Mutating a minibinder against a Clostridia relaxosome component

The target is a relaxosome component from Clostridia, possibly a single domain of it.

Target sequence: MRKRNVSLMFRMTETEAMELDRKVKQSGLSREAFIRAVLNGYILHEKPDKEFYDVMRQMNIIGIHLHQISTKANVLGLIDAPYYKKEADRWTRFQLEIKQKFLLPDKV

Starting binder: MKKKSEKIVLDQLKHLLEIFKKIAEKKDSPKAKEAVKELEEIIQKVESGDLPDDFEELIDLLIKFFMELFKAKR

The two are predicted to dock like this:
């Protein structure tokens, strides 16, 4: 009886397959051993709650409106245009920080 | 006028607050409920127009909120 008796199948683009093949060749491992080694050395976050994605969607809507205000202020030549741009950019940076902390995998 | 555009953003922030209130109740976290109260106070200050550093303080509280409500792992 095989120790490894679960089979997985997935599709990838040609570019993804070429990059995988390049890394496998550099490693000196079989493709299967390389994939297992990467999985064992990678820390993945648990998926956030459904509510987290609802919050992220709402924050994205706010960001869109802040950038619209910034663009209008700039086009109209308003004195406050730099202020609106600063706050819109600040909000965008905040969204990226949250995505980095909660959604992006950590490398070991 | 600027007030119309700012009102839209304020309304979206209030909607975000309502989402956070529901999450804090669902998770039954006393620290999350305290953070909701602080967030509500800041949004009321933004609404009244009596604020010194609106978005920086708001963002700091939102970061605390995310860390409390959604357990980040590194």
């Amino acid at each position: 009886m095989r120790k490894r008796n679960v089979s997985l199948m997935f599709r990838m683009t040609e570019t993804e397959a070429m990059e995988l093949d390049r890394k496998v060749k550099q490693s000196g491992l079989s493709r299967e051993a390389f994939i297992r080694a990467v999985l064992n050395g990678y820390i993945l976050h648990e998926k956030p709650d459904k509510e987290f994605y609802d919050v992220m969607r709402q924050m994205n809507i706010i960001g869109i409106h802040l950038h619209q205000i910034s663009t209008k202020a700039n086009v109209l030549g308003l004195i406050d245009a730099p202020y609106y741009k600063k706050e819109a950019d600040r909000w965008t940076r905040f969204q990226l920080e949250i995505k980095q902390k909660f959604l992006l995998p950590d490398k070991v | 006028m600027k007030k119309k555009s700012e009102k839209i953003v304020l309304d979206q922030l209030k909607h975000l607050l309502e989402i956070f209130k529901k999450i804090a109740e669902k998770k039954d976290s006393p620290k999350a409920k305290e953070a909701v109260k602080e967030l509500e106070e800041i949004i009321q200050k933004v609404e009244s127009g009596d604020l010194p550093d609106d978005f920086e303080e708001l963002i700091d509280l939102l970061i605390k909120f995310f860390m409390e409500l959604f357990k980040a792992k590194r």

All structures and binding effects here are computed, not measured.

How does mutating binder leucine 62 to proline affect binding strength relative to the parent, the best design so far? Prediction: Binding strength decreases. Leu62, in the binder's third helix, packs against target Trp91 and Phe94, and the proline variant has no reliable bound structure. Proline lacks a backbone amide hydrogen, so it probably distorts the helix as well as removing that packing.

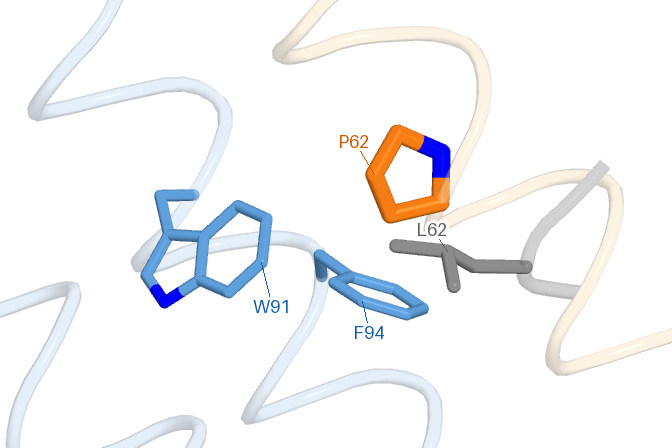
Leucine 62 to proline beside target Trp91 and Phe94, with the old side chain gray, the new one orange and target residues blue. Throughout, dashed lines are the polar contacts of just the one model drawn; the discussion ignores those that don't recur across predictions.

Where does the isoleucine 23 to valine variant stand relative to the parent? Prediction: About level, and the parent stays. Either side chain, in the binder's first helix, rests against target Glu51, so isoleucine's extra carbon seems dispensable.

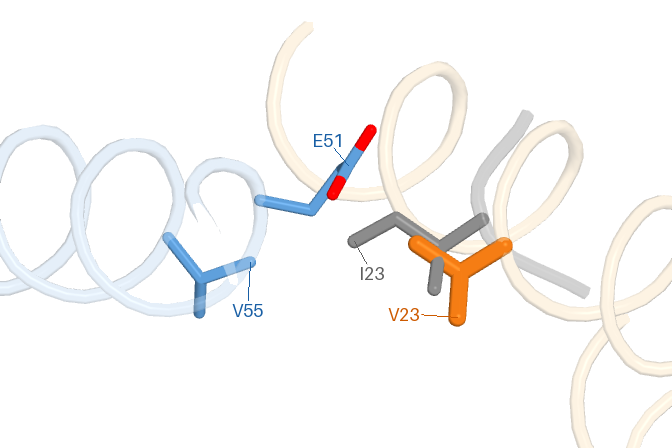
Isoleucine 23 to valine, with target Glu51 and Val55.

Would isoleucine 8 to serine plus phenylalanine 66 to tyrosine raise or lower binding? Prediction: Lower it, most likely. Binder Ile8 lies against target His65, while Phe66 sits among target Phe52, Val55, Met56, Met59, Ile98 and Phe102. The variant cannot be placed with confidence. Lost packing at 8 or a hydroxyl in greasy surroundings at 66 could be responsible.

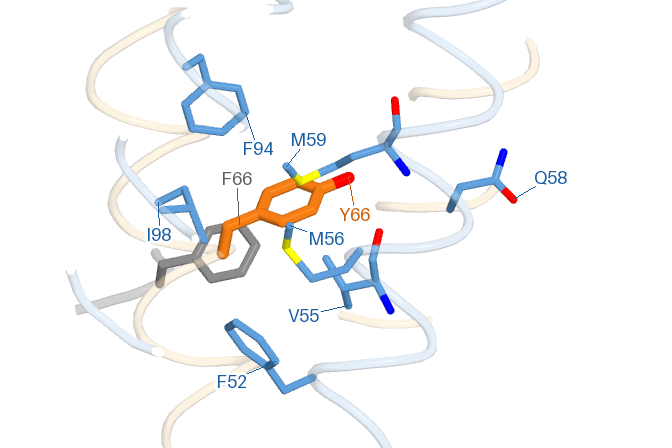
Phenylalanine 66 to tyrosine, laid onto the parent's pose, with target Phe52, Val55, Met56, Met59, Phe94 and Ile98.

Does isoleucine 63 to arginine make the binder less effective? Prediction: No, far more effective, and this variant becomes the parent. Ile63, in the third helix, packs only on target Phe94. Arginine keeps that contact and reaches target Glu97, forming a salt bridge. The charge pairing probably outweighs repulsion from nearby target Lys101.

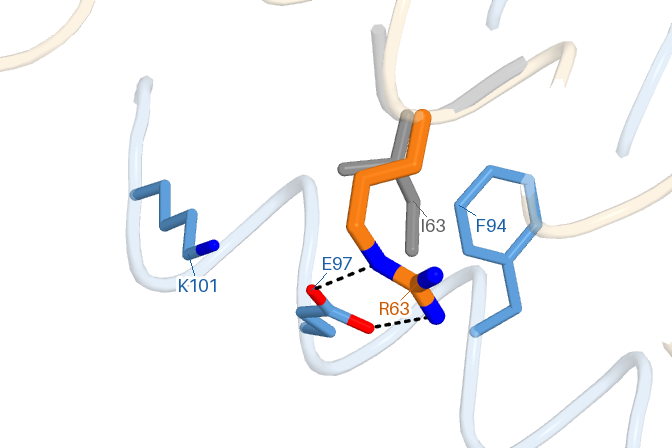
Isoleucine 63 to arginine, with target Phe94, Glu97 and Lys101.

Weaker or stronger: the binder with leucine 58 to phenylalanine and arginine 74 to glutamate? Prediction: Weaker. In the third helix, phenylalanine packs on target Trp91, which leucine only grazes. At the binder's tail, arginine brushes target His45, while glutamate finds no steady partner. These contacts do not explain the decline, and neither mutation can be singled out.

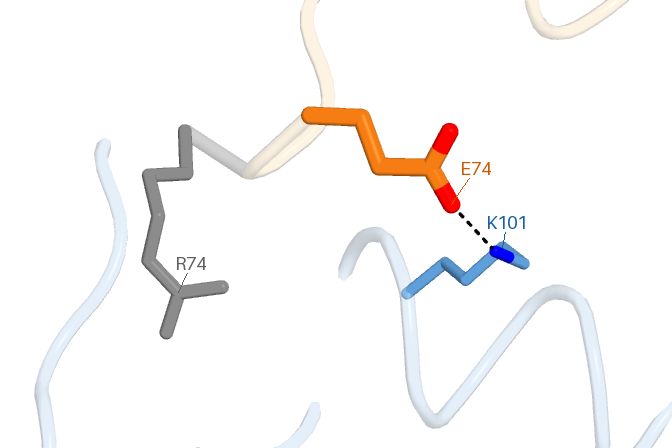
Arginine 74 to glutamate near target Lys101, with the old binder laid onto the new pose.

How does isoleucine 19 to leucine change binding? Prediction: It boosts binding, giving a new parent. Both isomers pack from the first helix against target Val55 and Gln58, so the contacts offer no clear reason. Leucine may fit more comfortably, and it generally favors helices more than isoleucine does.

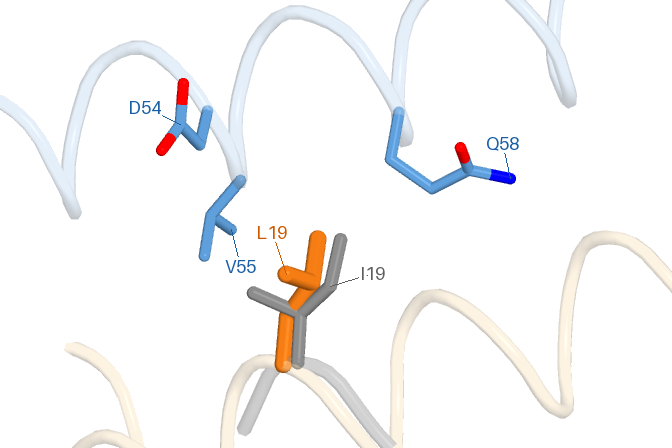
Isoleucine 19 to leucine, with target Asp54, Val55 and Gln58.

What is the impact of lysine 71 to glutamate on binding strength? Prediction: It is essentially unaffected, so Lys71 stays. In the binder's tail, lysine skims target Glu46 and Phe102, and glutamate skims target Lys101 and Phe102. Such light contact probably explains why reversing the charge is tolerated.

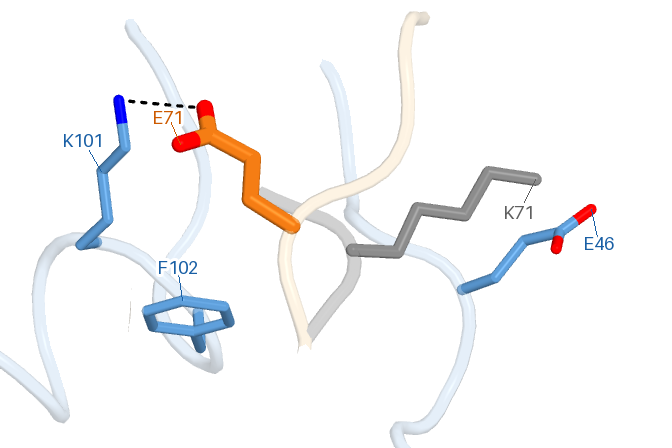
Lysine 71 to glutamate, with target Glu46, Lys101 and Phe102.

Where does the proline 52 to arginine variant stand? Prediction: Behind the parent. Pro52, in the loop before the third helix, hardly meets target Tyr83. Arginine packs on target Asp80, Tyr83 and Tyr84, with a salt bridge to Asp80 and a backbone hydrogen bond to Tyr83. Elsewhere, binder Leu16 loses target Trp91, and binder Phe55 loses its backbone hydrogen bond to target Glu87. Proline's rigidity may matter more than the added contacts.

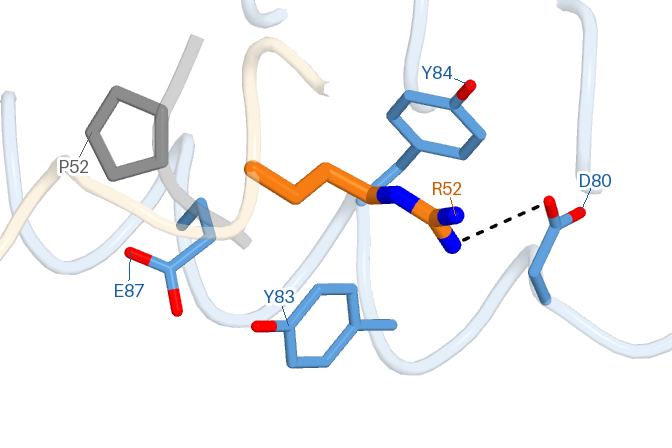
Proline 52 to arginine, with target Asp80, Tyr83, Tyr84 and Glu87 and the old binder laid onto the new pose.

Would glutamine 12 to aspartate plus isoleucine 23 to arginine raise or lower binding? Prediction: Raise it, most likely, and both first-helix mutations are carried forward. Asp12 gives up glutamine's side-chain hydrogen bond to target Gln58 and its packing on target Ile61, but gains a hydrogen bond to target His65. Where Ile23 merely packs on target Glu51, arginine adds salt bridges to Glu51 and target Asp49. Both changes look complementary, but their shares of the gain are unknown.

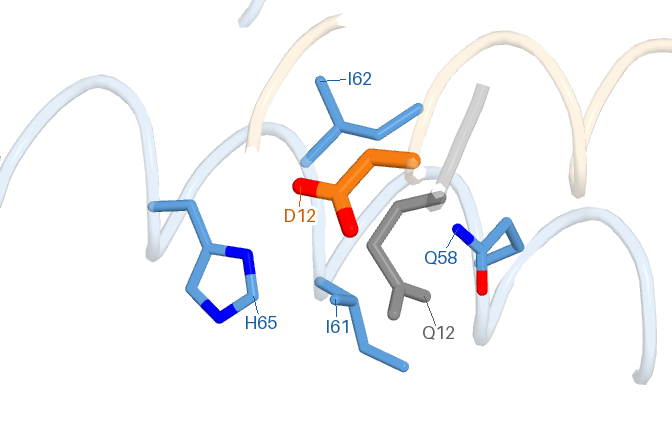
Glutamine 12 to aspartate, with target Gln58, Ile61, Ile62 and His65.

Does isoleucine 59 to methionine make the binder less effective? Prediction: Yes, less effective. Both third-helix side chains pack on target Arg90, Trp91 and Phe94. However, binder Leu13 loses target Trp91, and binder Leu51 loses target Tyr83 and Tyr84. The longer, more flexible methionine may unsettle neighboring packing.

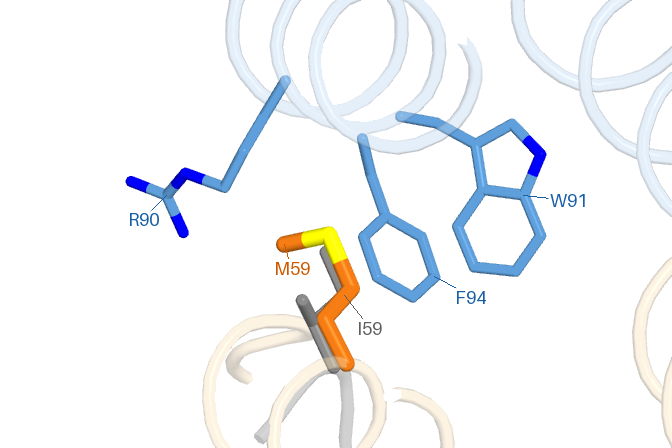
Isoleucine 59 to methionine, with target Arg90, Trp91 and Phe94.

Weaker or stronger: the binder with proline 52 to arginine and lysine 71 to glycine? Prediction: Weaker. In the current parent, Pro52 makes a backbone hydrogen bond to target Tyr83, and Lys71 pairs with target Glu46. Both interactions disappear, although Arg52 engages target Asp80 and Tyr84. Arg52 is the likelier cause, since it also lowers predicted binding on its own.

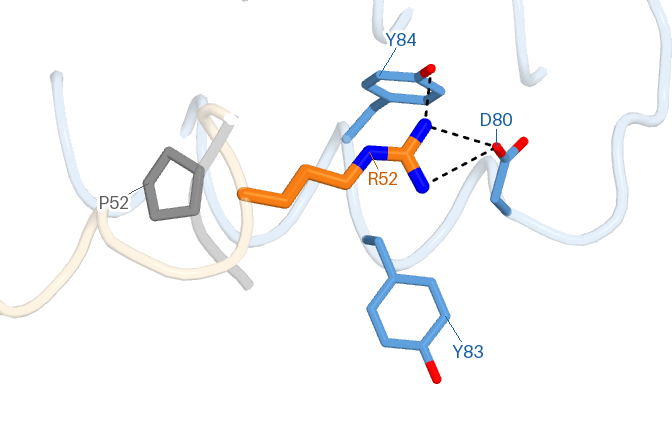
Proline 52 to arginine, with target Asp80, Tyr83 and Tyr84.

How does phenylalanine 66 to isoleucine change binding? Prediction: It leaves binding about as is, and Phe66 stays. From the third helix, the ring spans a broad hydrophobic patch, of which isoleucine reaches only target Ile98 and Phe102. The contacts do not explain this tolerance, but a nonpolar side chain may suffice without an aromatic ring.

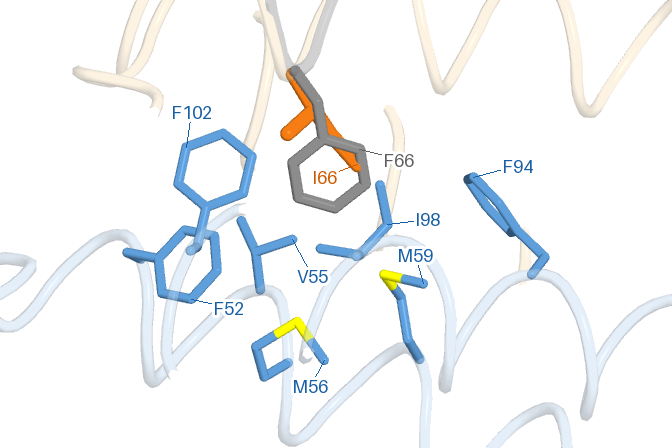
Phenylalanine 66 to isoleucine, with target Phe52, Val55, Met56, Met59, Phe94, Ile98 and Phe102.

What is the impact of glutamate 56 to aspartate on binding strength? Prediction: It is practically unchanged, so Glu56 stays. Glutamate, in the third helix, only grazes target Arg90, whereas aspartate forms a salt bridge with it. Competition from water may leave that pairing worth little.

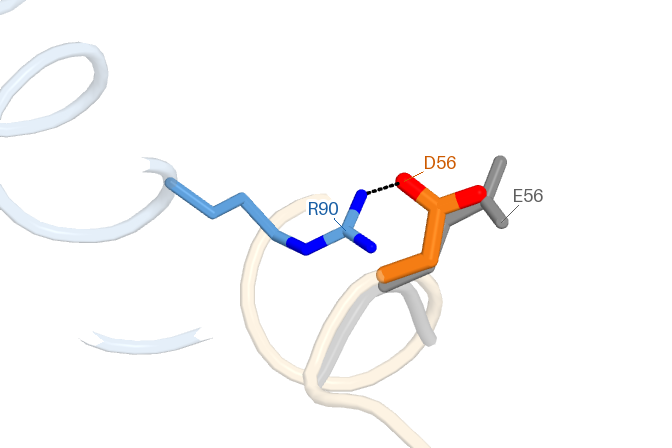
Glutamate 56 to aspartate, with target Arg90.

Where does the valine 9 to threonine variant stand? Prediction: Behind the parent. Val9, in the first helix, packs on target Leu66, while threonine makes only glancing contact with target Leu66 and Ile69. Binder Ile8 and Leu13 lose packing too. Exchanging a methyl for a hydroxyl probably suits this hydrophobic surface poorly.

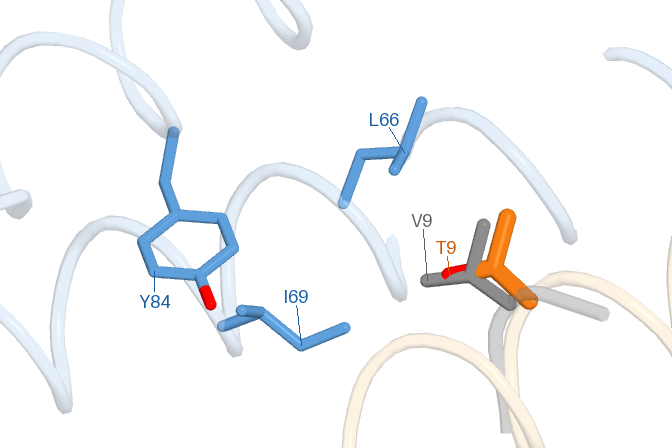
Valine 9 to threonine, with target Leu66, Ile69 and Tyr84.

Would arginine 23 to lysine plus lysine 71 to glycine raise or lower binding? Prediction: Neither appreciably, and the parent is kept. Lys23 retains the salt bridge to target Asp49 and the packing on target Glu51, but loses the bridge to Glu51. Gly71 gives up the pairing with target Glu46. Neither lost bridge appears essential.

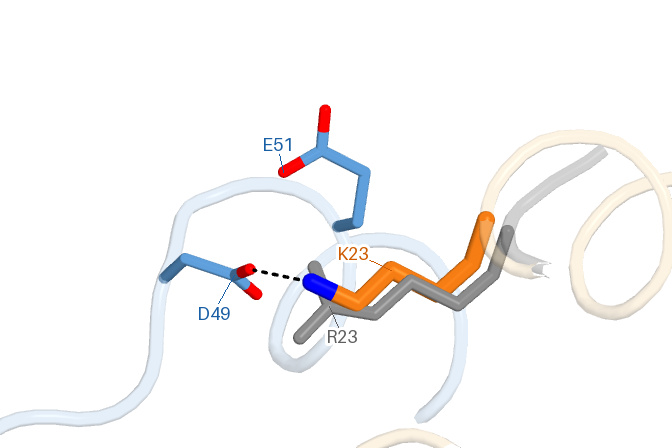
Arginine 23 to lysine, with target Asp49 and Glu51.

Does phenylalanine 20 to leucine make the binder less effective? Prediction: No, about equally effective, and Phe20 stays. Both pack from the first helix against target Val55, suggesting that this contact needs no ring.

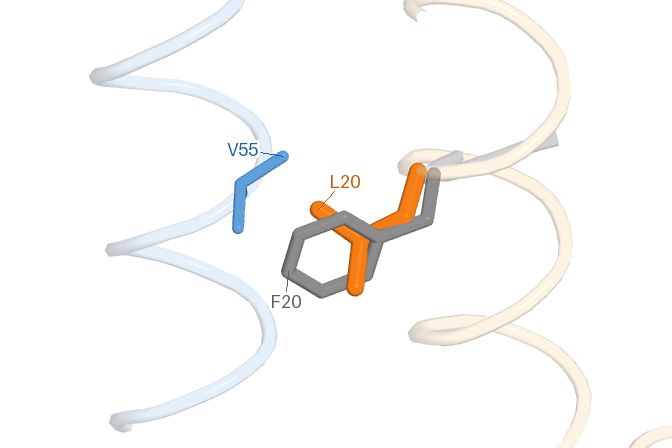
Phenylalanine 20 to leucine, with target Val55.

The best design overall carries glutamine 12 to aspartate, isoleucine 19 to leucine, isoleucine 23 to arginine and isoleucine 63 to arginine. It has a confidently modelled interface and is predicted to bind far better than the starting design.

Final binder: MKKKSEKIVLDDLKHLLELFKKRAEKKDSPKAKEAVKELEEIIQKVESGDLPDDFEELIDLLRKFFMELFKAKR

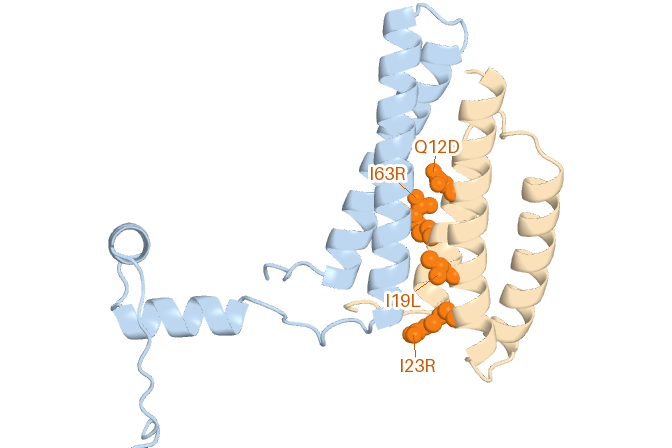
The final complex, with the target pale blue, the binder pale orange and the side chains that differ from the start as orange spheres.

Against this target, the predictions favor a hydrophobic core flanked by matched charges. Binder Val9 and Phe55 cover target Leu66, while binder Ile59 and Leu62 meet target Trp91 and Phe94. Binder Leu16, Leu19, Phe20, Phe66 and Phe70 cover the surface around target Val55, Met59 and Phe102, although 16, 55 and 70 are untested. Leucine is preferred to isoleucine at 19, and positions 20 and 66 each accept a smaller nonpolar side chain.

Among polar choices, the clearest predicted gain comes from binder Arg63 facing target Glu97. Binder Asp12 near target His65 and Arg23 near target Asp49 and Glu51 are favored as a pair, with lysine tolerated at 23. Position 71 is permissive.

The predictions argue against proline at binder position 62, threonine at 9, methionine at 59 and arginine in place of Pro52. They also disfavor Ser8 with Tyr66, and Phe58 with Glu74. As positions 52 and 56 show, an added salt bridge does not by itself ensure stronger predicted binding.